# A minibinder against an archaeal 8-oxo-dGTP diphosphatase

Let's begin with the surface that the binder covered. On our target, an archaeal 8-oxo-dGTP diphosphatase, it took in exposed parts of the strands, a helix near the C-terminus and the adjoining loops.

Here is the target: MEEYPVLVAAAIIVSGGKVLVSRKHEDSRFGPGKWEFPGGKVDFGEHPEASVRRELNEELGIDVETGPLYEILSHVYEIGGEKRHVVILFYLCRIVDGTPSSLESQEFAWVDRTELGSLSFVEGDLPIVDMLQNDSGVWSIRGQDRKI

And here is the starting binder, 94 residues long: HRLTPEEIEERVAEVVAEVLARLAAEGYSERNQRKVRSRQEYFLPDLHEQFGLSEEVAYEAALKASRAWLEAQGTNPVSLGQYLLGYFEEAAAQ

Predicted structure:
Amino acid sequence: MEEYPVLVAAAIIVSGGKVLVSRKHEDSRFGPGKWEFPGGKVDFGEHPEASVRRELNEELGIDVETGPLYEILSHVYEIGGEKRHVVILFYLCRIVDGTPSSLESQEFAWVDRTELGSLSFVEGDLPIVDMLQNDSGVWSIRGQDRKI
Amino acid sequence: HRLTPEEIEERVAEVVAEVLARLAAEGYSERNQRKVRSRQEYFLPDLHEQFGLSEEVAYEAALKASRAWLEAQGTNPVSLGQYLLGYFEEAAAQ
């Protein structure tokens, strides 16, 4: 039984005017089939920046450079009698090597600013979606060479 | 005129150094200087590529943006990138 929050590190990656998002598996306990920003749990003894680099490599086969912390969010998910408190550190990142591919059978997409609002995100990520919608400067990032 | 990748890297380094020196002289804390530095390094390359401003013009825009962002901390949930974009757009329109 979890007494402390779970710490998660996630990446905000914009390239070619689109942000990278991934879709939770349909069998996930919290938010099945919903979209989220790619990342994962911070392992014991691991810096959150290292966690995000590791997770992006494992899930999508890309190497990223972590930039500044964008925002920290806190959310409690509840399904039935089960609760999970998540604290998520969102880092602005850039791809420095590789092109995203689905290595863990998860769906991913590059979505533009207008498409972002049409996706069903996990509830805990909604404040980031709102912040990004209001932050034109982030959308000016060209990123690594990316074909449209 | 358009900057090459090498010119962009150099321009970013020059503008960042000049802005930080000015913020230090104006009494902004080292912590705030580090926040500005990391975000300028993140956002400026693409803005220089997009707008191609001269060093002097880019410096003034970046300084104005950094001051405005630091003064708005805690009241406006947008990145320094938003401020940088706005001032670069304004400068390019001159």
């Amino acid at each position: 039984m979890e007494e402390y929050p779970v710490l998660v590190a996630a990446a905000i990656i914009v390239s070619g005017g689109k942000v990278l998002v991934s879709r939770k598996h349909e069998d996930s306990r919290f938010g099945p089939g919903k979209w989220e920003f790619p990342g994962g749990k911070v392992d014991f003894g691991e810096h959150p920046e290292a966690s995000v680099r590791r997770e992006l490599n494992e899930e999508l086969g890309i190497d990223v450079e972590t930039g500044p912390l964008y925002e920290i969010l806190s959310h409690v998910y509840e399904i039935g009698g089960e609760k999970r408190h998540v604290v998520i550190l969102f880092y602005l990142c850039r791809i420095v090597d590789g092109t995203p591919s689905s290595l863990e059978s998860q769906e991913f997409a590059w979505v533009d600013r207008t498409e972002l609002g049409s996706l069903s995100f996990v509830e805990g990520d909604l404040p980031i979606v709102d912040m990004l919608q209001n932050d034109s400067g982030v959308w000016s990032i060209r990123g690594q060479d990316r074909k449209i | 005129h358009r900057l090459t990748p090498e010119e962009i890297e150099e321009r970013v380094a020059e503008v960042v150094a000049e802005v930080l020196a000015r913020l230090a002289a104006e009494g902004y804390s080292e912590r705030n200087q580090r926040k500005v530095r990391s975000r300028q390094e993140y956002f400026l390359p693409d803005l220089h590529e997009q707008f191609g401003l001269s060093e002097e013009v880019a410096y003034e825009a970046a300084l104005k943006a950094s001051r405005a962002w630091l003064e708005a901390q805690g009241t406006n949930p947008v990145s320094l990138g938003q401020y940088l974009l706005g001032y670069f757009e304004e400068a390019a329109a001159q």

Every structure and every effect on binding here came from computation, not experiment. Each trial altered the best design so far, which I'll call the reference, and was compared with it.

## 1. Ser79Ala

Think of Ser79Ala as a large downgrade to predicted binding. Ser79, in a binder loop, had rested against the target's Tyr70 and hydrogen-bonded to its Asp135 through both side chain and backbone. Alanine only grazed those residues. Losing the hydroxyl probably unseated the loop, since the backbone bond went too. The reference stayed.

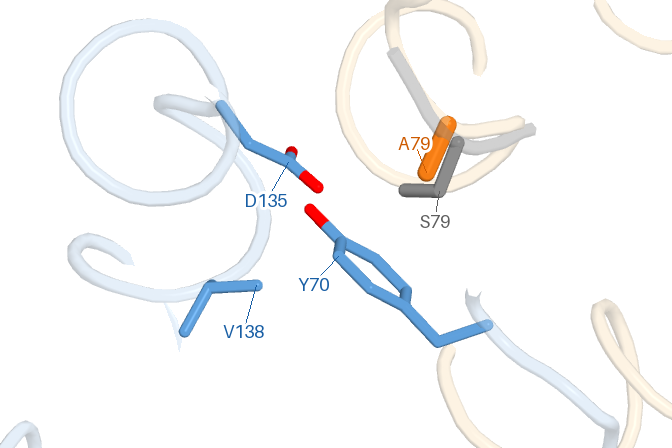
Ser79Ala near Tyr70 and Asp135, with the old side chain gray, the new one orange and target residues blue. Throughout, dashed lines are the polar contacts of just the one model drawn; the description keeps to bonds found in a majority of the models.

## 2. Tyr42Phe/Leu85Ala

With Tyr42Phe/Leu85Ala in this binder, predicted binding went down. Tyr42, in the binder's second helix, had lain against the target's Pro68, Leu92, Cys93, Arg94 and Ile141. Phenylalanine kept those contacts but could not make the hydroxyl's hydrogen bond to the Cys93 backbone. In the binder's fourth helix, Ala85 lost leucine's contact with target Ser136 and Gly137. Either loss could have mattered, and neither substitution was kept.

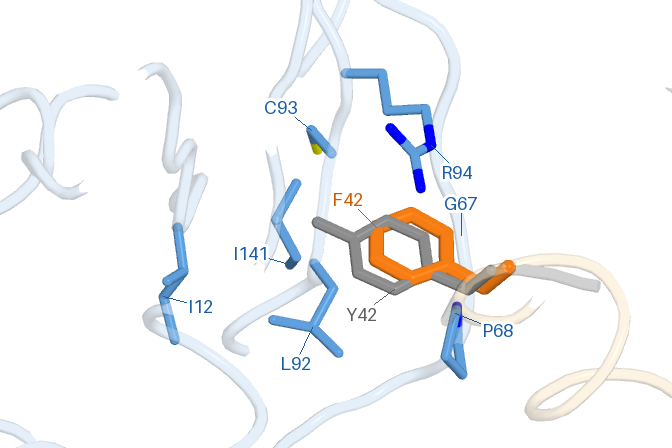
Tyr42Phe among target residues including Pro68, Leu92, Cys93 and Arg94.

## 3. Tyr42Asn/Leu85Ile

As for Tyr42Asn/Leu85Ile, predicted binding suffered badly. The binder could not be placed reliably, so there were no new contacts to read. Asparagine was probably too short and polar to replace a ring lying across the target's Pro68 and Leu92, though isoleucine's share of the loss was not isolated. The pair was dropped.

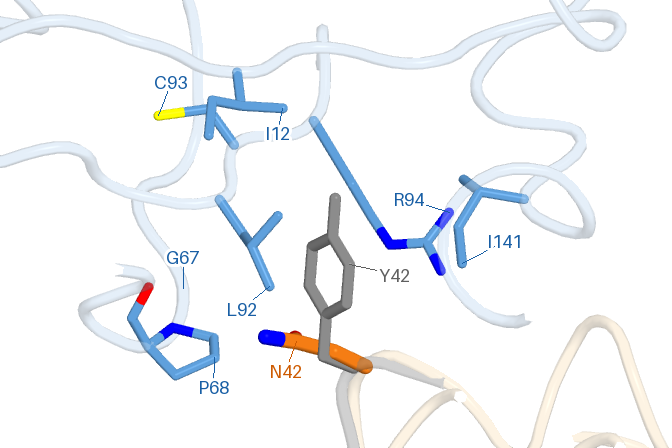
Tyr42Asn overlaid on the earlier design's pose, near target Pro68, Leu92 and Ile141.

## 4. Leu85Asp

Predicted binding with Leu85Asp worsened sharply, and again no trustworthy complex emerged. The binder's leucine had covered Ser136 and Gly137 on the target helix. Aspartate would presumably have shed water there with nothing to compensate its charge, so leucine stayed.

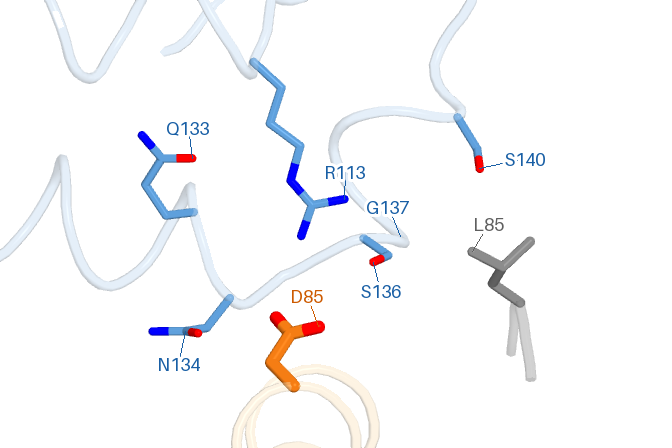
Leu85Asp superimposed on the earlier pose, beside target Ser136, Gly137 and Ser140.

## 5. Gly81Phe

Think of Gly81Phe as a predicted downgrade to binding. Gly81, in the binder's fourth helix, had just brushed target Gly137, while the new ring reached Leu92, Gly137 and Val138. But the binder's own Phe43 lost those very contacts. One ring had apparently displaced another from an occupied site, and glycine was retained.

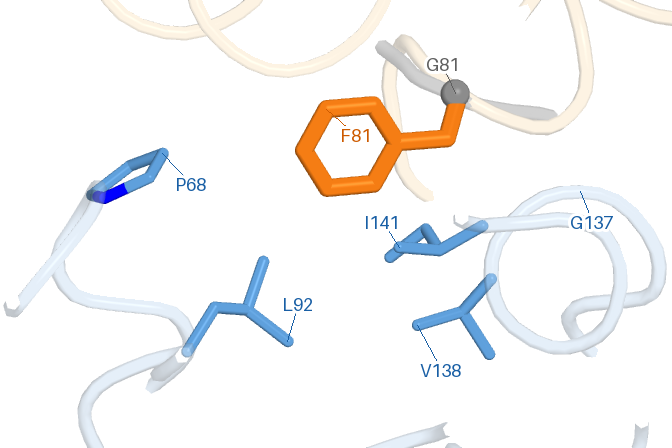
Gly81Phe next to target Leu92, Gly137 and Val138.

## 6. Gln82His

When Gln82His was made, predicted binding went up. In the binder's fourth helix, histidine preserved glutamine's hydrogen bond to the target's Ser136 backbone, while giving up its packing against Asp135. Nearby, binder Pro77 and Val78 came against target Met131 and Asn134, respectively. Perhaps the more rigid side chain helped that loop settle. This design became the reference.

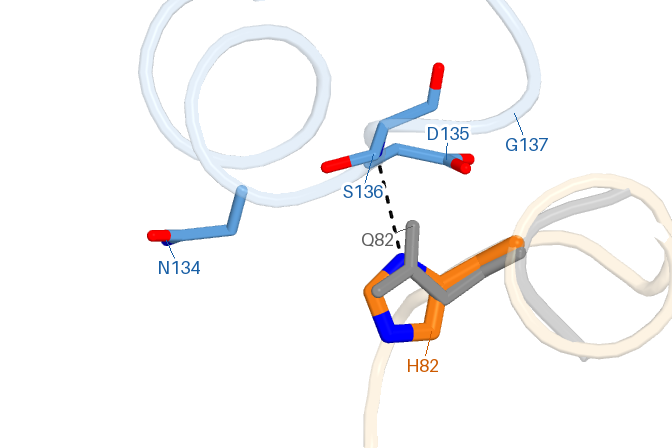
Gln82His alongside target Asn134, Asp135 and Ser136.

## 7. Arg39Tyr/Gln40Leu

On the matter of Arg39Tyr/Gln40Leu, predicted binding improved. Arg39, in the binder's second helix, had touched the target's Pro68 and hydrogen-bonded to the Leu69 backbone. Tyrosine gave up that bond but spanned Pro68 and Leu92, a nonpolar patch that plausibly suited a ring. Binder Ser38 also met Pro68, and Leu85 reached target Ser140.

Position 40 had no lasting target contact before or after. That made tyrosine the likelier contributor, but the two were never separated. Both joined His82 in the new reference.

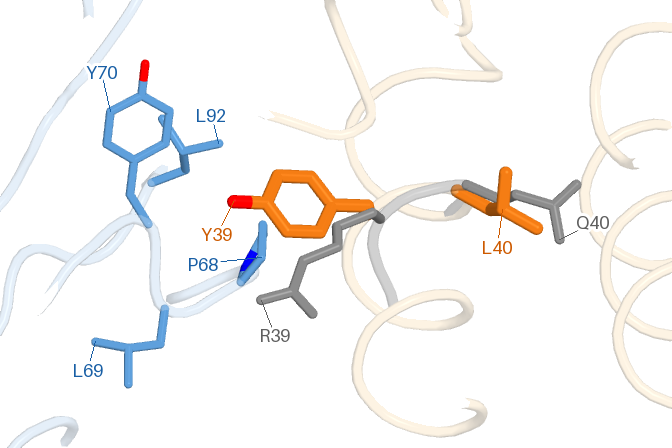
Arg39Tyr/Gln40Leu, with target Pro68, Leu69, Tyr70 and Leu92.

## 8. Pro77Lys

Predicted binding with Pro77Lys held about level. In the binder's loop, proline's light touch on target Met131 gave way to a salt bridge with target Glu71. Exposed charge pairs often gain little over their interactions with water, which may have applied here. The reference kept its proline.

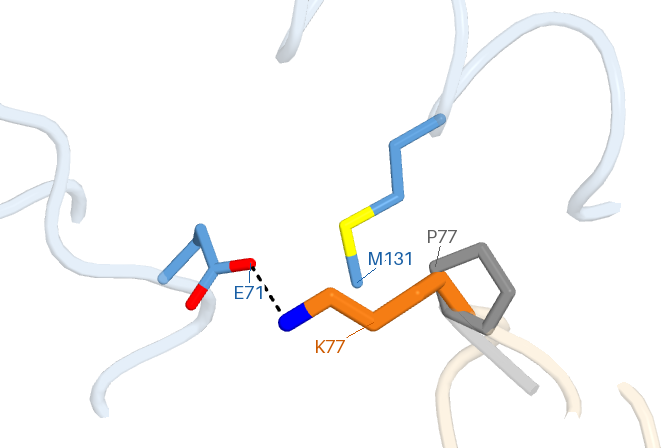
Pro77Lys with target Glu71 and Met131.

## 9. Leu47Phe

Think of Leu47Phe as roughly neutral for predicted binding. Leu47, in the binder's second helix, had made no consistent target contact, and phenylalanine merely skimmed the target's Gly137 and Ser140. The extra bulk seemed to bury too little surface to matter, and it was not adopted.

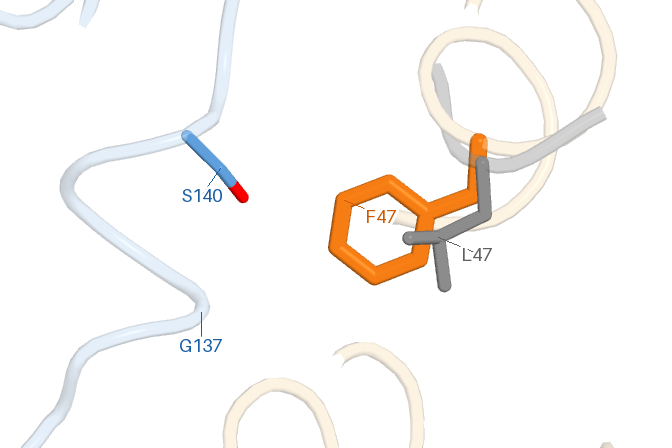
Leu47Phe near target Gly137 and Ser140.

## 10. Ser79Gln/Leu85Ile

With Ser79Gln/Leu85Ile in the binder, predicted binding went far down, leaving no dependable model of the complex. Glutamine can hydrogen-bond, but it may have been too long to reproduce serine's close fit to the target's Tyr70 and Asp135. Isoleucine remained a possible contributor, and both were discarded.

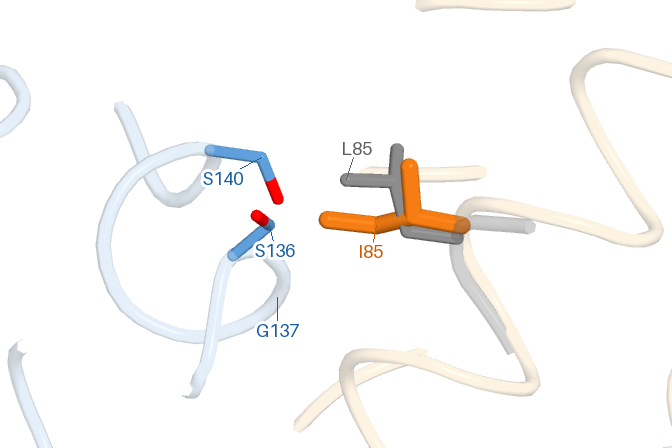
Leu85Ile laid onto the earlier pose, with target Ser136, Gly137 and Ser140.

## 11. Ala58Val

As for Ala58Val, predicted binding was essentially unaffected. This position lay in the binder's third helix, and neither side chain engaged the target. Binder Gln50 picked up a contact with target Arg142, without evident benefit. The reference stood.

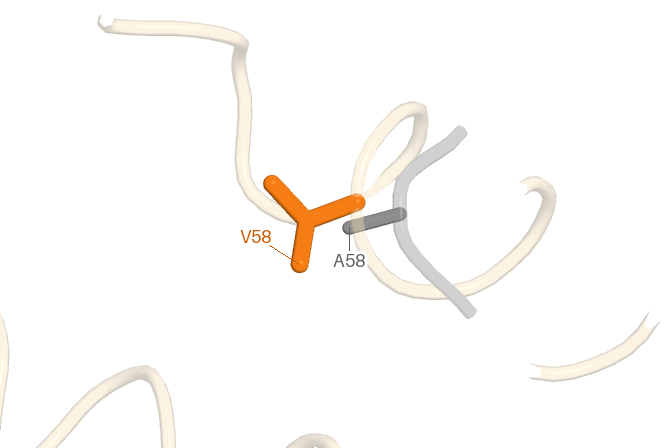
Ala58Val, with no target residue close enough to draw.

## 12. Ser38Tyr/Leu85Ile

Predicted binding with Ser38Tyr/Leu85Ile worsened. Tyr38, in the binder's second helix, touched target Pro68 as serine had, and Ile85 kept leucine's partners, Ser136, Gly137 and Ser140. The contacts did not explain the loss, and the pair was set aside.

Notice, though, that a complex was still modelled with Ile85. That suggested Asn42 and Gln79 had been the main disruptions in their earlier pairings with it.

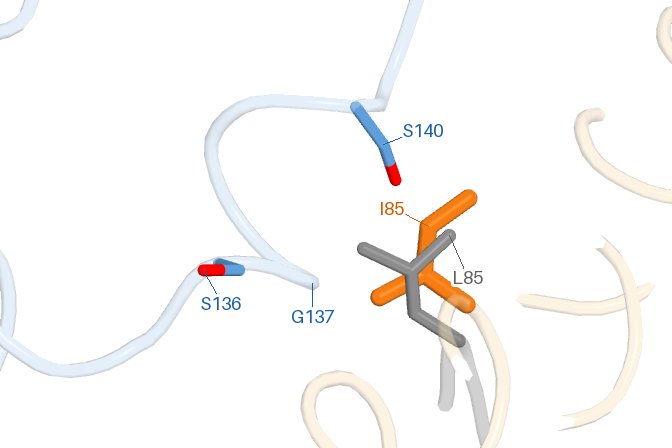
Leu85Ile against target Ser136, Gly137 and Ser140.

## 13. Tyr42Arg/Phe43Trp

Think of Tyr42Arg/Phe43Trp as a severe downgrade to predicted binding. No credible arrangement of the complex was found. Arginine would have brought positive charge close to the target's Arg94. Tryptophan may have overfilled the space where binder Phe43 met target Leu92, Gly137, Val138 and Ile141. Either could have been responsible, and neither was carried forward.

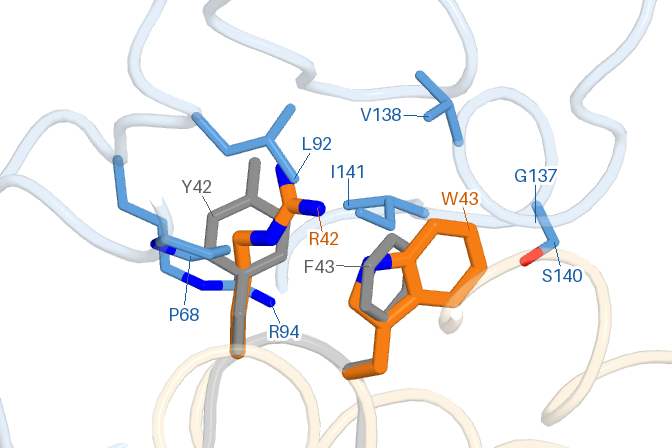
Tyr42Arg/Phe43Trp overlaid on the earlier pose, near target Leu92, Arg94, Val138 and Ile141.

## 14. Tyr42Leu

When Tyr42Leu was made, predicted binding went down. Leucine still reached the target's Pro68, Leu92 and Ile141, but lost the contacts and hydrogen bonds with Cys93 and Arg94. The salt bridge from binder Asp46 to Arg94 also disappeared. Nonpolar bulk alone was apparently insufficient, so tyrosine stayed.

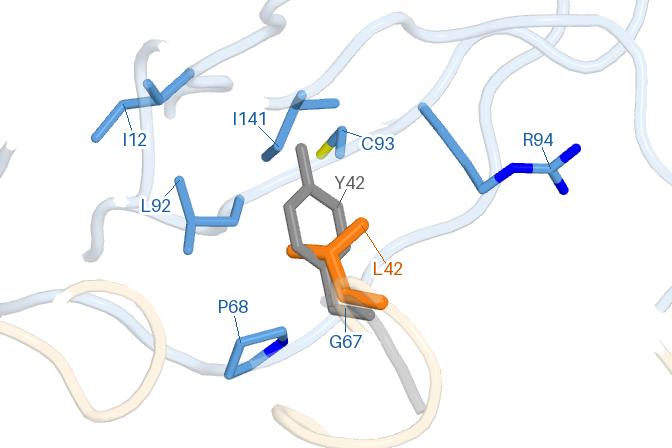
Tyr42Leu with target Pro68, Leu92, Cys93, Arg94 and Ile141.

## 15. Glu18Arg

On the matter of Glu18Arg, predicted binding hardly moved. Neither residue, in the binder's first helix, held any contact with the target, which probably explained why reversing the charge did so little. The reference was unchanged.

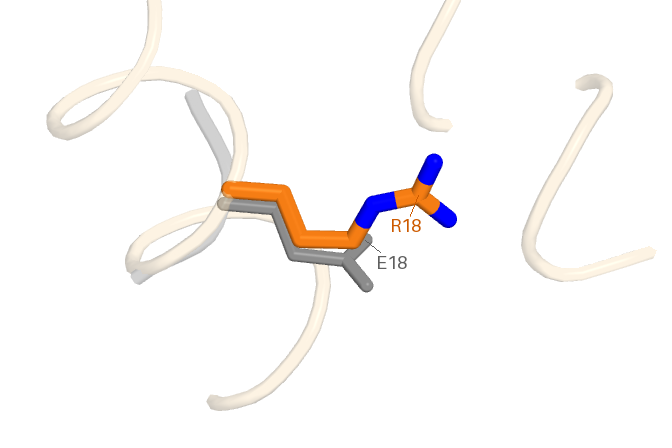
Glu18Arg, with no target residue near enough to show.

## What the predictions favored

The best design overall was the reference from trial 7, carrying Arg39Tyr/Gln40Leu/Gln82His. It had a confidently modelled interface and was predicted to bind far better than the start.

Here is its sequence: HRLTPEEIEERVAEVVAEVLARLAAEGYSERNQRKVRSYLEYFLPDLHEQFGLSEEVAYEAALKASRAWLEAQGTNPVSLGHYLLGYFEEAAAQ

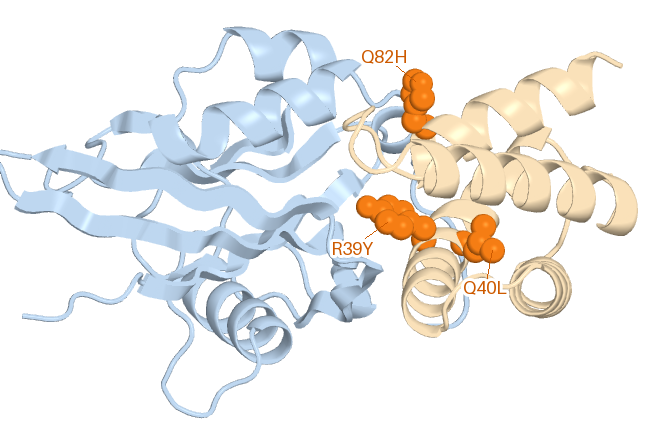
The final complex, with the target pale blue, the binder pale orange and side chains differing from the start as orange spheres.

So what did this target want? The predictions favored aromatic rings at binder positions 39, 42 and 43, over the target's Pro68, Leu92, Val138 and Ile141. At 42 they favored tyrosine, whose hydroxyl could bond to the Cys93 backbone. Beside these rings, binder Asp46, never itself varied, formed salt bridges with target Arg94 and Arg146.

Around the target helix, they favored a small hydroxyl side chain at binder position 79 for Asp135, histidine at 82 for the Ser136 backbone, and leucine at 85 over Ser136, Gly137 and Ser140.

Substitutions at the rim or away from the interface offered little on their own. The things to avoid, by these predictions, were removing the ring at 42 or the hydroxyl at 79, putting a negative charge at 85, and adding bulk at 81, where it competed with the binder's own Phe43.